The target is rubrerythrin from Deferribacterales.

Target sequence: MNFALIGALKTAYEAEKEGMRSYLHFAKETNVAGGKDMFIQLALDEVDHMELIQNFMEKTLKGETFTTVEVPAGRLSKIMPDLQDASRQKIDKASVSDEQALKIAMEQEVKARTFYLEEAGKADDAVVKELFEKLAGVEQKHYDILKAELDFMHEDGFWFDAMEFSLEK

Starting binder: DDPDEEFEEFDEIILMIFDEIVDEDMSPEKYRKYVEFLDALMRLAKDPDDDDDDDDDFDFDIEEMKEIMEELKEILDN

Modelled complex:
Amino acid sequence: MNFALIGALKTAYEAEKEGMRSYLHFAKETNVAGGKDMFIQLALDEVDHMELIQNFMEKTLKGETFTTVEVPAGRLSKIMPDLQDASRQKIDKASVSDEQALKIAMEQEVKARTFYLEEAGKADDAVVKELFEKLAGVEQKHYDILKAELDFMHEDGFWFDAMEFSLEK
Amino acid sequence: DDPDEEFEEFDEIILMIFDEIVDEDMSPEKYRKYVEFLDALMRLAKDPDDDDDDDDDFDFDIEEMKEIMEELKEILDN
């Protein structure tokens, strides 16, 4: 049994759970509907990561081999290509507490990405290394979304509506 | 029905879900169930005109919604 890998996966699992809790907390506290939508989708990404990490822990405990890794791209990933070119609908001006929430979330995503890159560097198994690299990639996308919202808030003082961009309808 | 009264009850359900998730240590499957339920509630309250659901493969099940509501009511009744 690879105790170092189990320890890293458990640490990752708890970090993703705390990330989910942070996003739900921010969704609860913001008064901006677009902000609630964004934080809820980010929380769902964290839950997806928790399940993926749990599956890796279970396979490691059973002595099973890893054959592939599929990390979801992120529930908001389709929006990021449009942020620079998209016509943004003006929403309500965000409060100071919303700005602080974005900054805290951005710091948490940097910590998560840093952790995943460090674990990828330690990994002996190629599929495990790919898992951590892909998780780091998703955390970078989360950071980019939060940064885009913070930058847009500073220019025009409103949240974009992530649900309007992310759905086929 | 009073739309303002309906929204206040909806807010109470959201707060209960948030409190349950924060205070409990659940499986990822249960966390997803609650967070997806919350997401569905937020979408229904936001814009009913966009509720014409064309996604046949991955709809939030009405029976699953009822099950979640029963679980939440059980927590409230303790």
């Amino acid at each position: 049994m690879n105790f170092a890998l189990i320890g890293a996966l458990k640490t990752a699992y708890e970090a993703e759970k705390e990330g989910m809790r942070s996003y739900l907390h921010f969704a609860k506290e913001t008064n901006v509907a677009g902000g609630k939508d964004m934080f809820i989708q980010l929380a769902l990404d964290e839950v997806d990561h928790m399940e993926l990490i749990q599956n890796f822990m279970e396979k490691t405990l059973k002595g099973e081999t890893f054959t592939t890794v599929e990390v979801p791209a992120g529930r908001l990933s389709k929006i990021m290509p449009d942020l620079q070119d998209a016509s943004r609908q003006k929403i309500d001006k965000a409060s100071v507490s919303d700005e602080q929430a974005l900054k805290i979330a951005m710091e948490q995503e940097v910590k998560a990405r840093t952790f995943y890159l460090e674990e990828a560097g330690k990994a002996d198994d190629a599929v495990v290394k790919e898992l951590f690299e892909k998780l780091a990639g998703v955390e970078q996308k989360h950071y980019d979304i939060l940064k885009a919202e913070l930058d847009f808030m500073h220019e025009d003082g409103f949240w974009f509506d992530a649900m309007e961009f992310s759905l086929e309808k | 029905d009073d739309p303002d009264e309906e929204f206040e009850e909806f807010d109470e359900i959201i707060l209960m879900i948030f409190d349950e998730i924060v205070d409990e240590d659940m499986s990822p499957e249960k966390y997803r169930k609650y967070v997806e339920f919350l997401d569905a509630l937020m979408r229904l309250a936001k814009d009913p005109d966009d509720d014409d659901d064309d996604d046949d493969d991955f709809d939030f099940d009405i029976e699953e919604m009822k099950e979640i509501m029963e679980e939440l009511k059980e927590i409230l009744d303790n």

Every structure and binding outcome we discuss comes from computation, and none has been measured.

## Trial 1: Val35Leu/Lys46Ile

Adding Val35Leu/Lys46Ile to the binder should leave binding about the same. Both positions lie in its second helix. Val35 touches target Leu24 and Leu44, and the longer leucine also reaches Met20 and Ala43. Meanwhile, position 46 trades a salt bridge with target Asp37 for contact with Ala33. The starting design remains our baseline, the best design so far.

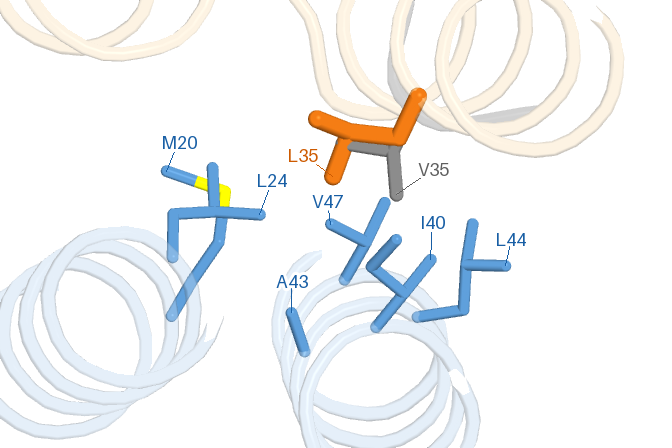
Val35Leu, with the old side chain in gray, the new in orange, and target residues including Met20, Leu24, Ala43 and Leu44 in blue. In every panel, a dashed line is a polar contact in that particular model; some don't hold up in repeat predictions, and the text doesn't count them.

## Trial 2: Val35Leu

Following Val35Leu alone, the complex is predicted to be about equally stable. Leucine keeps valine's contacts with target Leu24 and Leu44 and adds Ala43. This nonpolar patch seems to accept either side chain, and we keep the baseline.

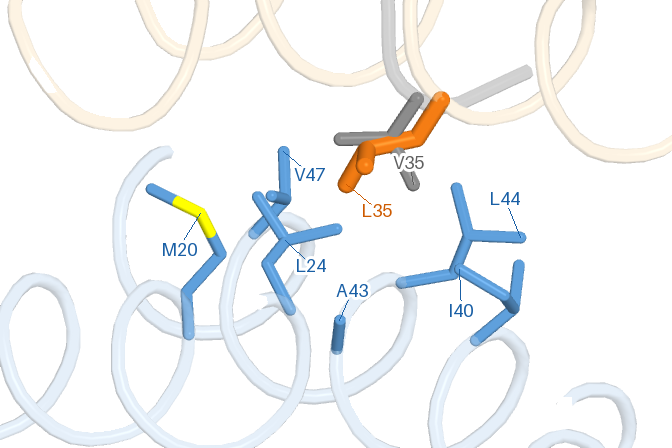
Val35Leu among target Met20, Leu24, Ala43 and Leu44.

## Trial 3: Phe10Leu/Ile21Val

With Phe10Leu/Ile21Val, the binder is expected to hold the target more tightly. Both sit in the first helix, where position 10 has no lasting target contact before or after. Shortening residue 21 removes its contact with target Leu24, but binder Val22 takes over, and binder Asp23 gains a backbone hydrogen bond to target Arg21. Perhaps the end of the helix settles better, though we cannot credit either mutation alone. Both enter the baseline.

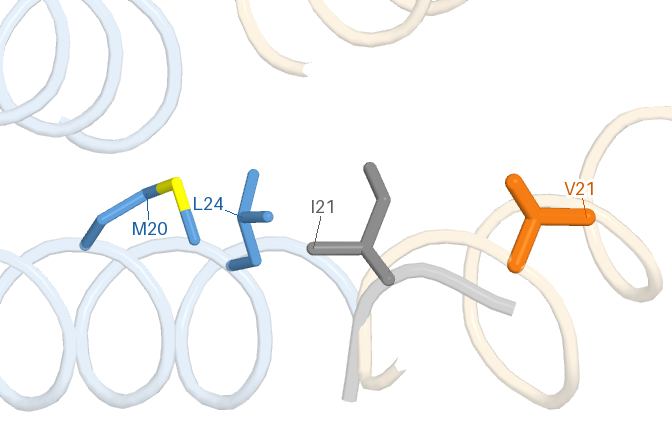
Ile21Val beside target Met20 and Leu24.

## Trial 4: Arg43Lys/Asp55Ala

Against the baseline, Arg43Lys/Asp55Ala leaves predicted affinity essentially level. In the second helix, Arg43 grazes target Gln41, while lysine grazes Asp37. Binder loop position 55 has no settled contact either way. The binder's Asp23 hydrogen bond and Lys46 salt bridge disappear, apparently at little cost. Neither mutation is kept.

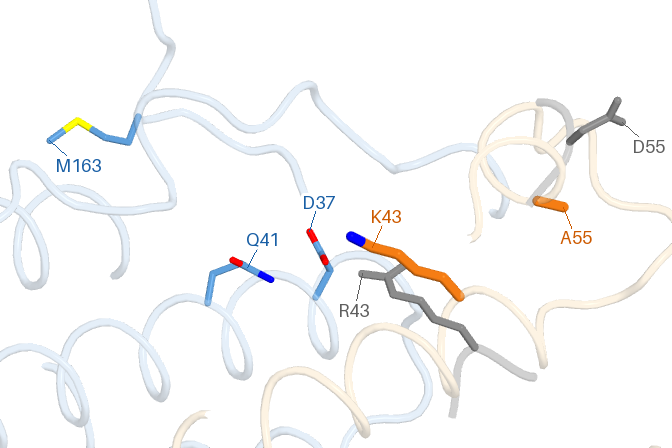
Arg43Lys/Asp55Ala with target Asp37, Gln41 and Met163.

## Trial 5: Phe18Ile

Introducing Phe18Ile should make binding weaker. From the first helix, phenylalanine lies against target Leu24, Ala27 and Lys28, whereas isoleucine misses Ala27. The Asp23 hydrogen bond to the target also goes. The broad ring probably covers this surface better, and it stays in the baseline.

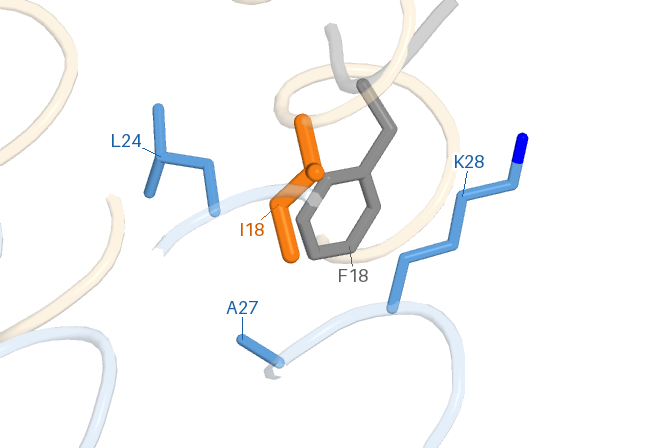
Phe18Ile facing target Leu24, Ala27 and Lys28.

## Trial 6: Tyr31Arg/Asp54Gln

After Tyr31Arg/Asp54Gln, the modelled complex is far less stable. Tyr31, in the second helix, rests against target Lys17, Met20, Val47 and Met50 and hydrogen bonds to Arg21. Binder Asp54 is a loop residue with no regular partner. The mutant cannot be placed reliably, so we have no new contacts to read. Putting a charge in place of a well-packed ring is the likelier cause, but is not tested alone. We discard both mutations.

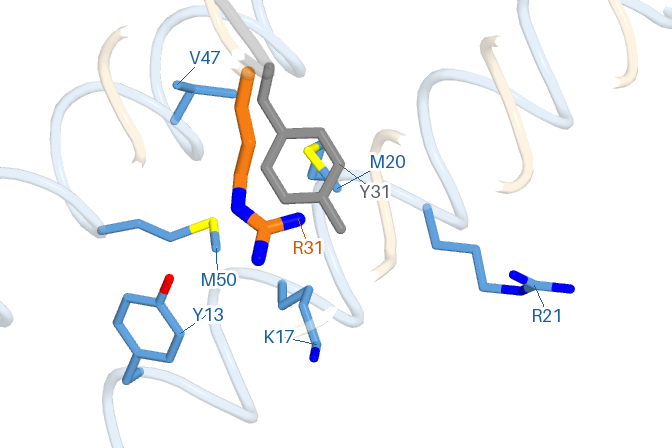
Tyr31Arg with target Lys17, Met20, Arg21, Val47 and Met50.

## Trial 7: Pro28Ile/Arg43Lys

As for Pro28Ile/Arg43Lys, this binder is predicted to bind more loosely. Early in the second helix, proline and isoleucine touch the same target residues: Tyr13, Met50, Glu51 and Gln54. However, binder Tyr31 loses target Val47, and position 43 loses its faint contact. Proline often suits the start of a helix, so replacing it may disturb the fit, although the pair leaves that uncertain. The baseline stands.

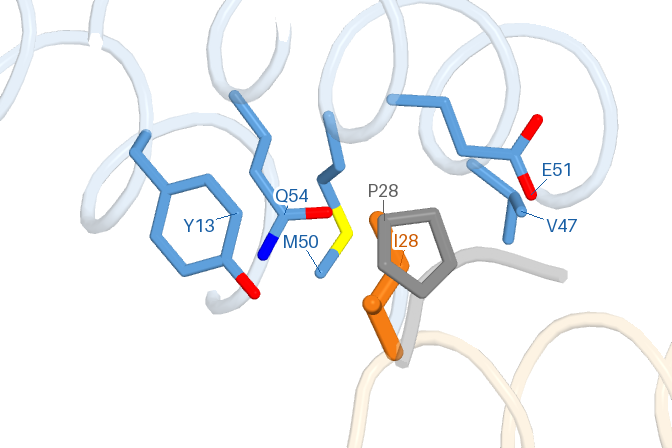
Pro28Ile against target Tyr13, Met50, Glu51 and Gln54.

## Trial 8: Pro28Leu/Tyr31Glu

Relative to the baseline, Pro28Leu/Tyr31Glu lowers computed affinity. Leucine retains only target Met50 and Glu51 from proline's contacts. Glutamate forms a salt bridge with target Lys17 but gives up the tyrosine's packing, and the binder shifts. A new charge pair seems poor compensation for the lost surface, and we keep neither mutation.

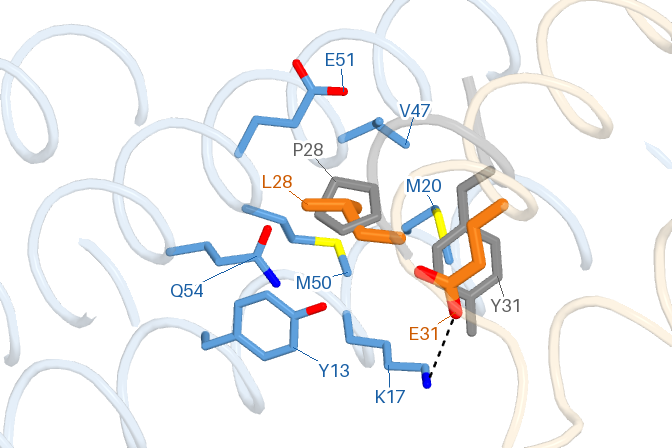
Pro28Leu/Tyr31Glu with target Tyr13, Lys17, Met20, Met50 and Glu51.

## Trial 9: Asp19Ile

Adding Asp19Ile should make binding tighter. This first-helix aspartate forms a salt bridge with target Lys28, while isoleucine nestles against Leu24, His25 and Lys28. Its neighbors rearrange too: binder Leu15 picks up target Ala27 and Lys28, binder Asp11 reaches target Lys36, and binder Phe18 loses its contacts.

Why might that trade pay? An exposed salt bridge competes with water, and lysine has a long hydrocarbon stem that a nonpolar side chain can cover. Asp19Ile joins the baseline.

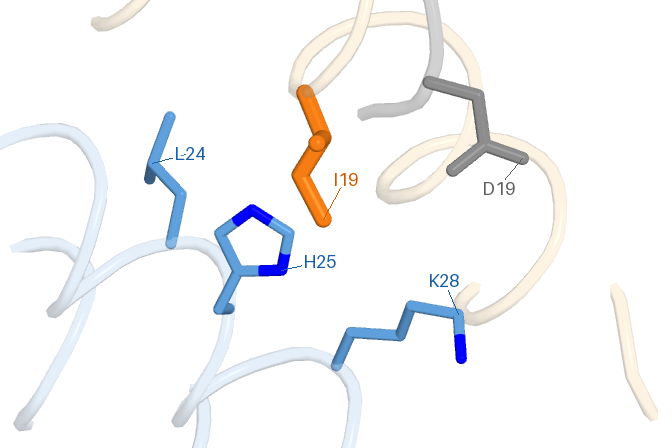
Asp19Ile beside target Leu24, His25 and Lys28.

## Trial 10: Leu15Arg

Following Leu15Arg, the complex is expected to be less stable. The first-helix leucine covers target Ala27 and Lys28, but arginine finds no lasting partner, and binder Ile19 loses target Leu24. A positive charge plausibly sits badly beside the target's lysine. We retain leucine.

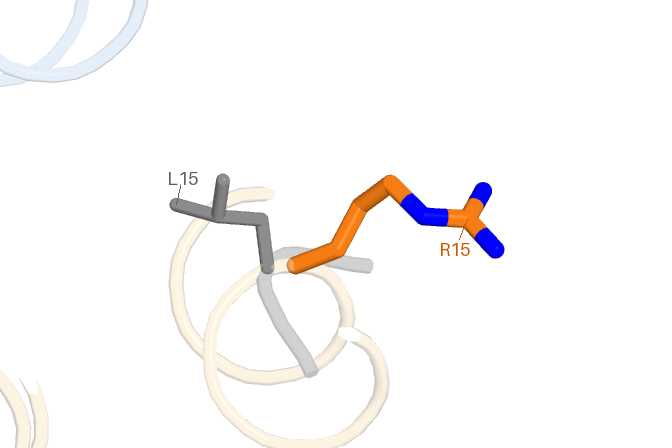
Leu15Arg, with the old binder laid onto the new pose and no target residue near enough to draw.

## Trial 11: Leu38Gln/Asp53Glu

With Leu38Gln/Asp53Glu, the binder is predicted to bind far more loosely. Leu38, in the second helix, touches target Leu24 and Ile40, while binder loop residue Asp53 has no consistent contact. No trustworthy arrangement emerges for the mutant. We can suspect the polar amide, which would face two hydrocarbon side chains, but cannot separate the mutations. Both are dropped.

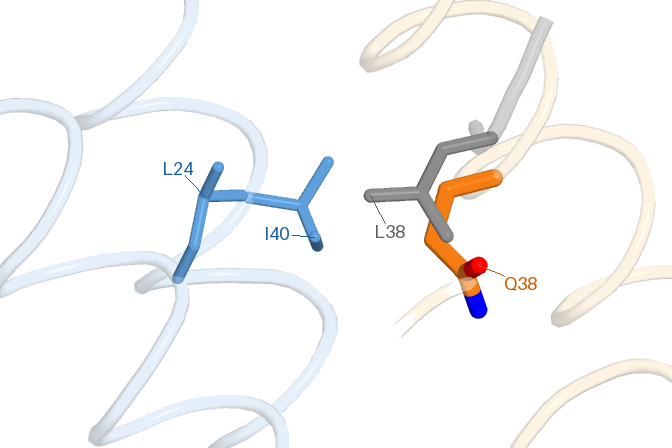
Leu38Gln with target Leu24 and Ile40.

## Trial 12: Asp39Ala

Compared with the baseline, Asp39Ala reduces predicted affinity. At this second-helix position, alanine still touches target Ile40 but cannot make aspartate's hydrogen bond to Gln41. Farther away, binder Asp11 and Leu15 lose their contacts. That bond may help position the whole binder, and aspartate stays.

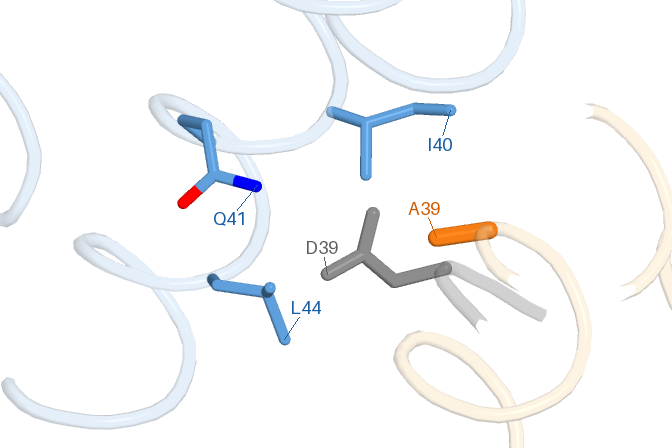
Asp39Ala near target Ile40, Gln41 and Leu44.

## Trial 13: Arg43Lys

Making Arg43Lys alone should have no real effect on binding. Arginine brushes target Gln41 and Met163, and lysine brushes Asp37 and Gln41. The result fits a swap that preserves charge at the rim of the interface. The baseline is unchanged.

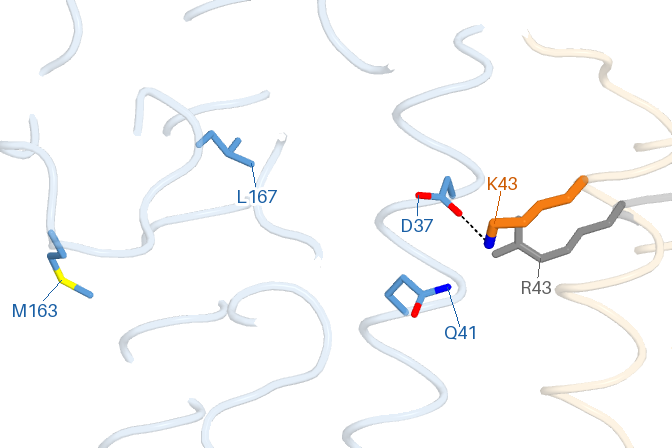
Arg43Lys with target Asp37, Gln41, Met163 and Leu167.

## Trial 14: Val22Arg/Met42Thr

After Val22Arg/Met42Thr, the computed complex is less stable. Val22, in the first helix, touches target Met20 and Leu24 and makes a backbone hydrogen bond to Arg21. Met42, in the second, touches target Ile40. Neither replacement holds a contact, and the binder docks differently. Losing either nonpolar side chain could be responsible, and we carry neither mutation forward.

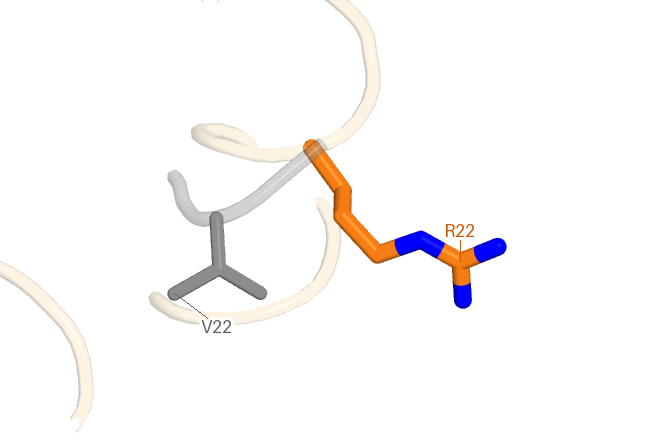
Val22Arg, with the old binder overlaid on the new pose and no target residue close enough to show.

## Trial 15: Val35Leu/Asp52Ile

As for Val35Leu/Asp52Ile, this binder is expected to bind more tightly. Leucine adds target Met20 and Ala43 to valine's contacts with Leu24 and Leu44. In the binder's loop, Asp52 touches target Leu167, whereas isoleucine has no stable partner.

Fuller packing is a tempting explanation, but recall that Val35Leu alone makes little difference to the starting design. The gain could depend on the mutations adopted since, or on Asp52Ile, and the contacts do not tell us which. Both enter the baseline.

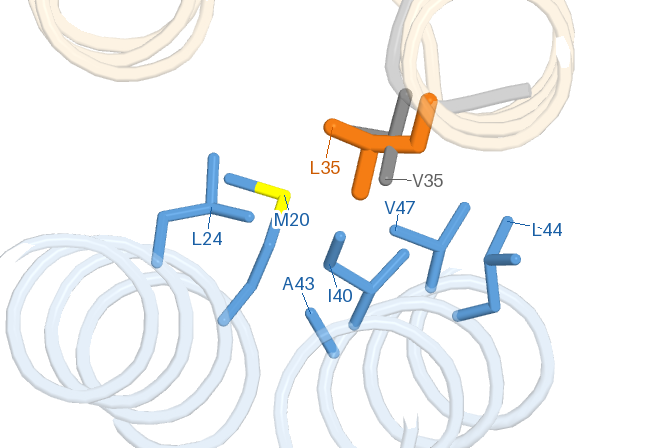
Val35Leu surrounded by target Met20, Leu24, Ile40, Ala43 and Leu44.

## Trial 16: Ile19Gln/Arg43Lys

Against this baseline, Ile19Gln/Arg43Lys lowers modelled affinity. Glutamine loses isoleucine's contacts with target Leu24, His25 and Lys28, while binder position 43 remains marginal. Since Arg43Lys alone is neutral on the previous baseline, lost nonpolar packing at position 19 is the probable cause. We keep neither.

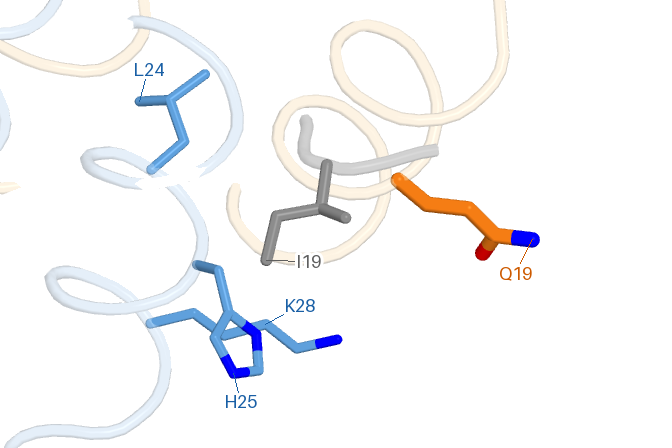
Ile19Gln facing target Leu24, His25 and Lys28.

## Trial 17: Asp25Glu/Tyr31Phe

Adding Asp25Glu/Tyr31Phe should make binding far weaker. Asp25, in the loop between the first two helices, forms salt bridges with target Lys17 and Arg21. Glutamate has the same charge, yet holds neither. Phenylalanine keeps tyrosine's contacts with target Met20, Val47 and Met50 but loses Lys17, and binder Val22 and Asp23 lose their backbone hydrogen bonds to target Arg21.

Both mutations look conservative, so this polar network may need precise geometry. We cannot say whether the extra carbon or the missing hydroxyl matters more, and the baseline stands.

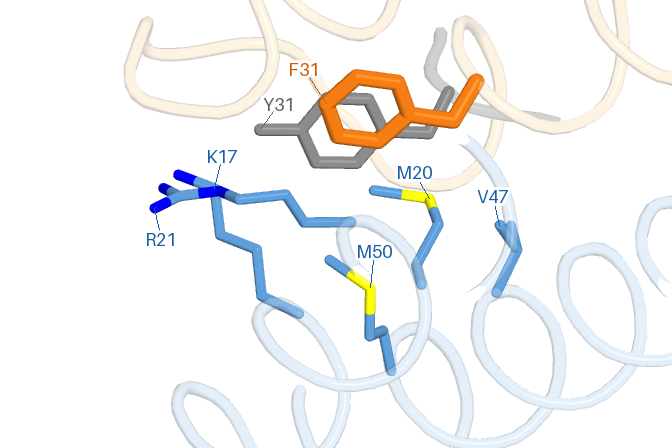
Tyr31Phe among target Lys17, Met20, Arg21, Val47 and Met50.

## What the predictions favor

The best design comes from trial 15 and carries Phe10Leu/Asp19Ile/Ile21Val/Val35Leu/Asp52Ile. It is predicted to bind far better than the start, with a confidently modelled interface.

Final binder: DDPDEEFEELDEIILMIFIEVVDEDMSPEKYRKYLEFLDALMRLAKDPDDDIDDDDDFDFDIEEMKEIMEELKEILDN

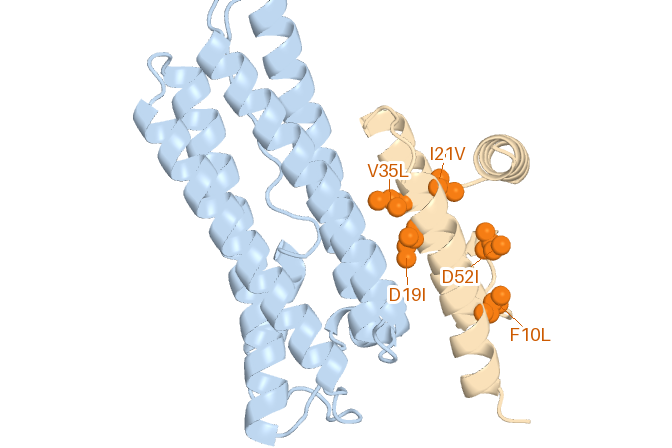
The whole final complex, with the target in pale blue, the binder in pale orange and side chains that differ from the start as orange spheres.

So what does this target want? Along the binder's first helix, the predictions favor nonpolar Leu15, Ile19 and Val22, covering the target from Met20 to Lys28. Along the second, they favor Pro28, Tyr31 and Leu38, with an aliphatic residue at 35, where leucine does at least as well as valine.

Around that core, they favor well-placed polar groups. Binder Asp25 pairs with target Lys17 and Arg21, and binder Asp39 hydrogen bonds to target Gln41. Binder Arg32 also pairs with target Asp48 and Glu51, though no trial tests it. Binder position 43 accepts arginine or lysine.

The predictions argue against charged or polar replacements at the binder's nonpolar contacts, against removing the hydrogen bond at 39, and against disturbing positions 25, 28 and 31, though much of that evidence comes from paired mutations. They favor covering the target's nonpolar surface, including the stem of Lys28, while preserving the polar network around its Lys17 and Arg21.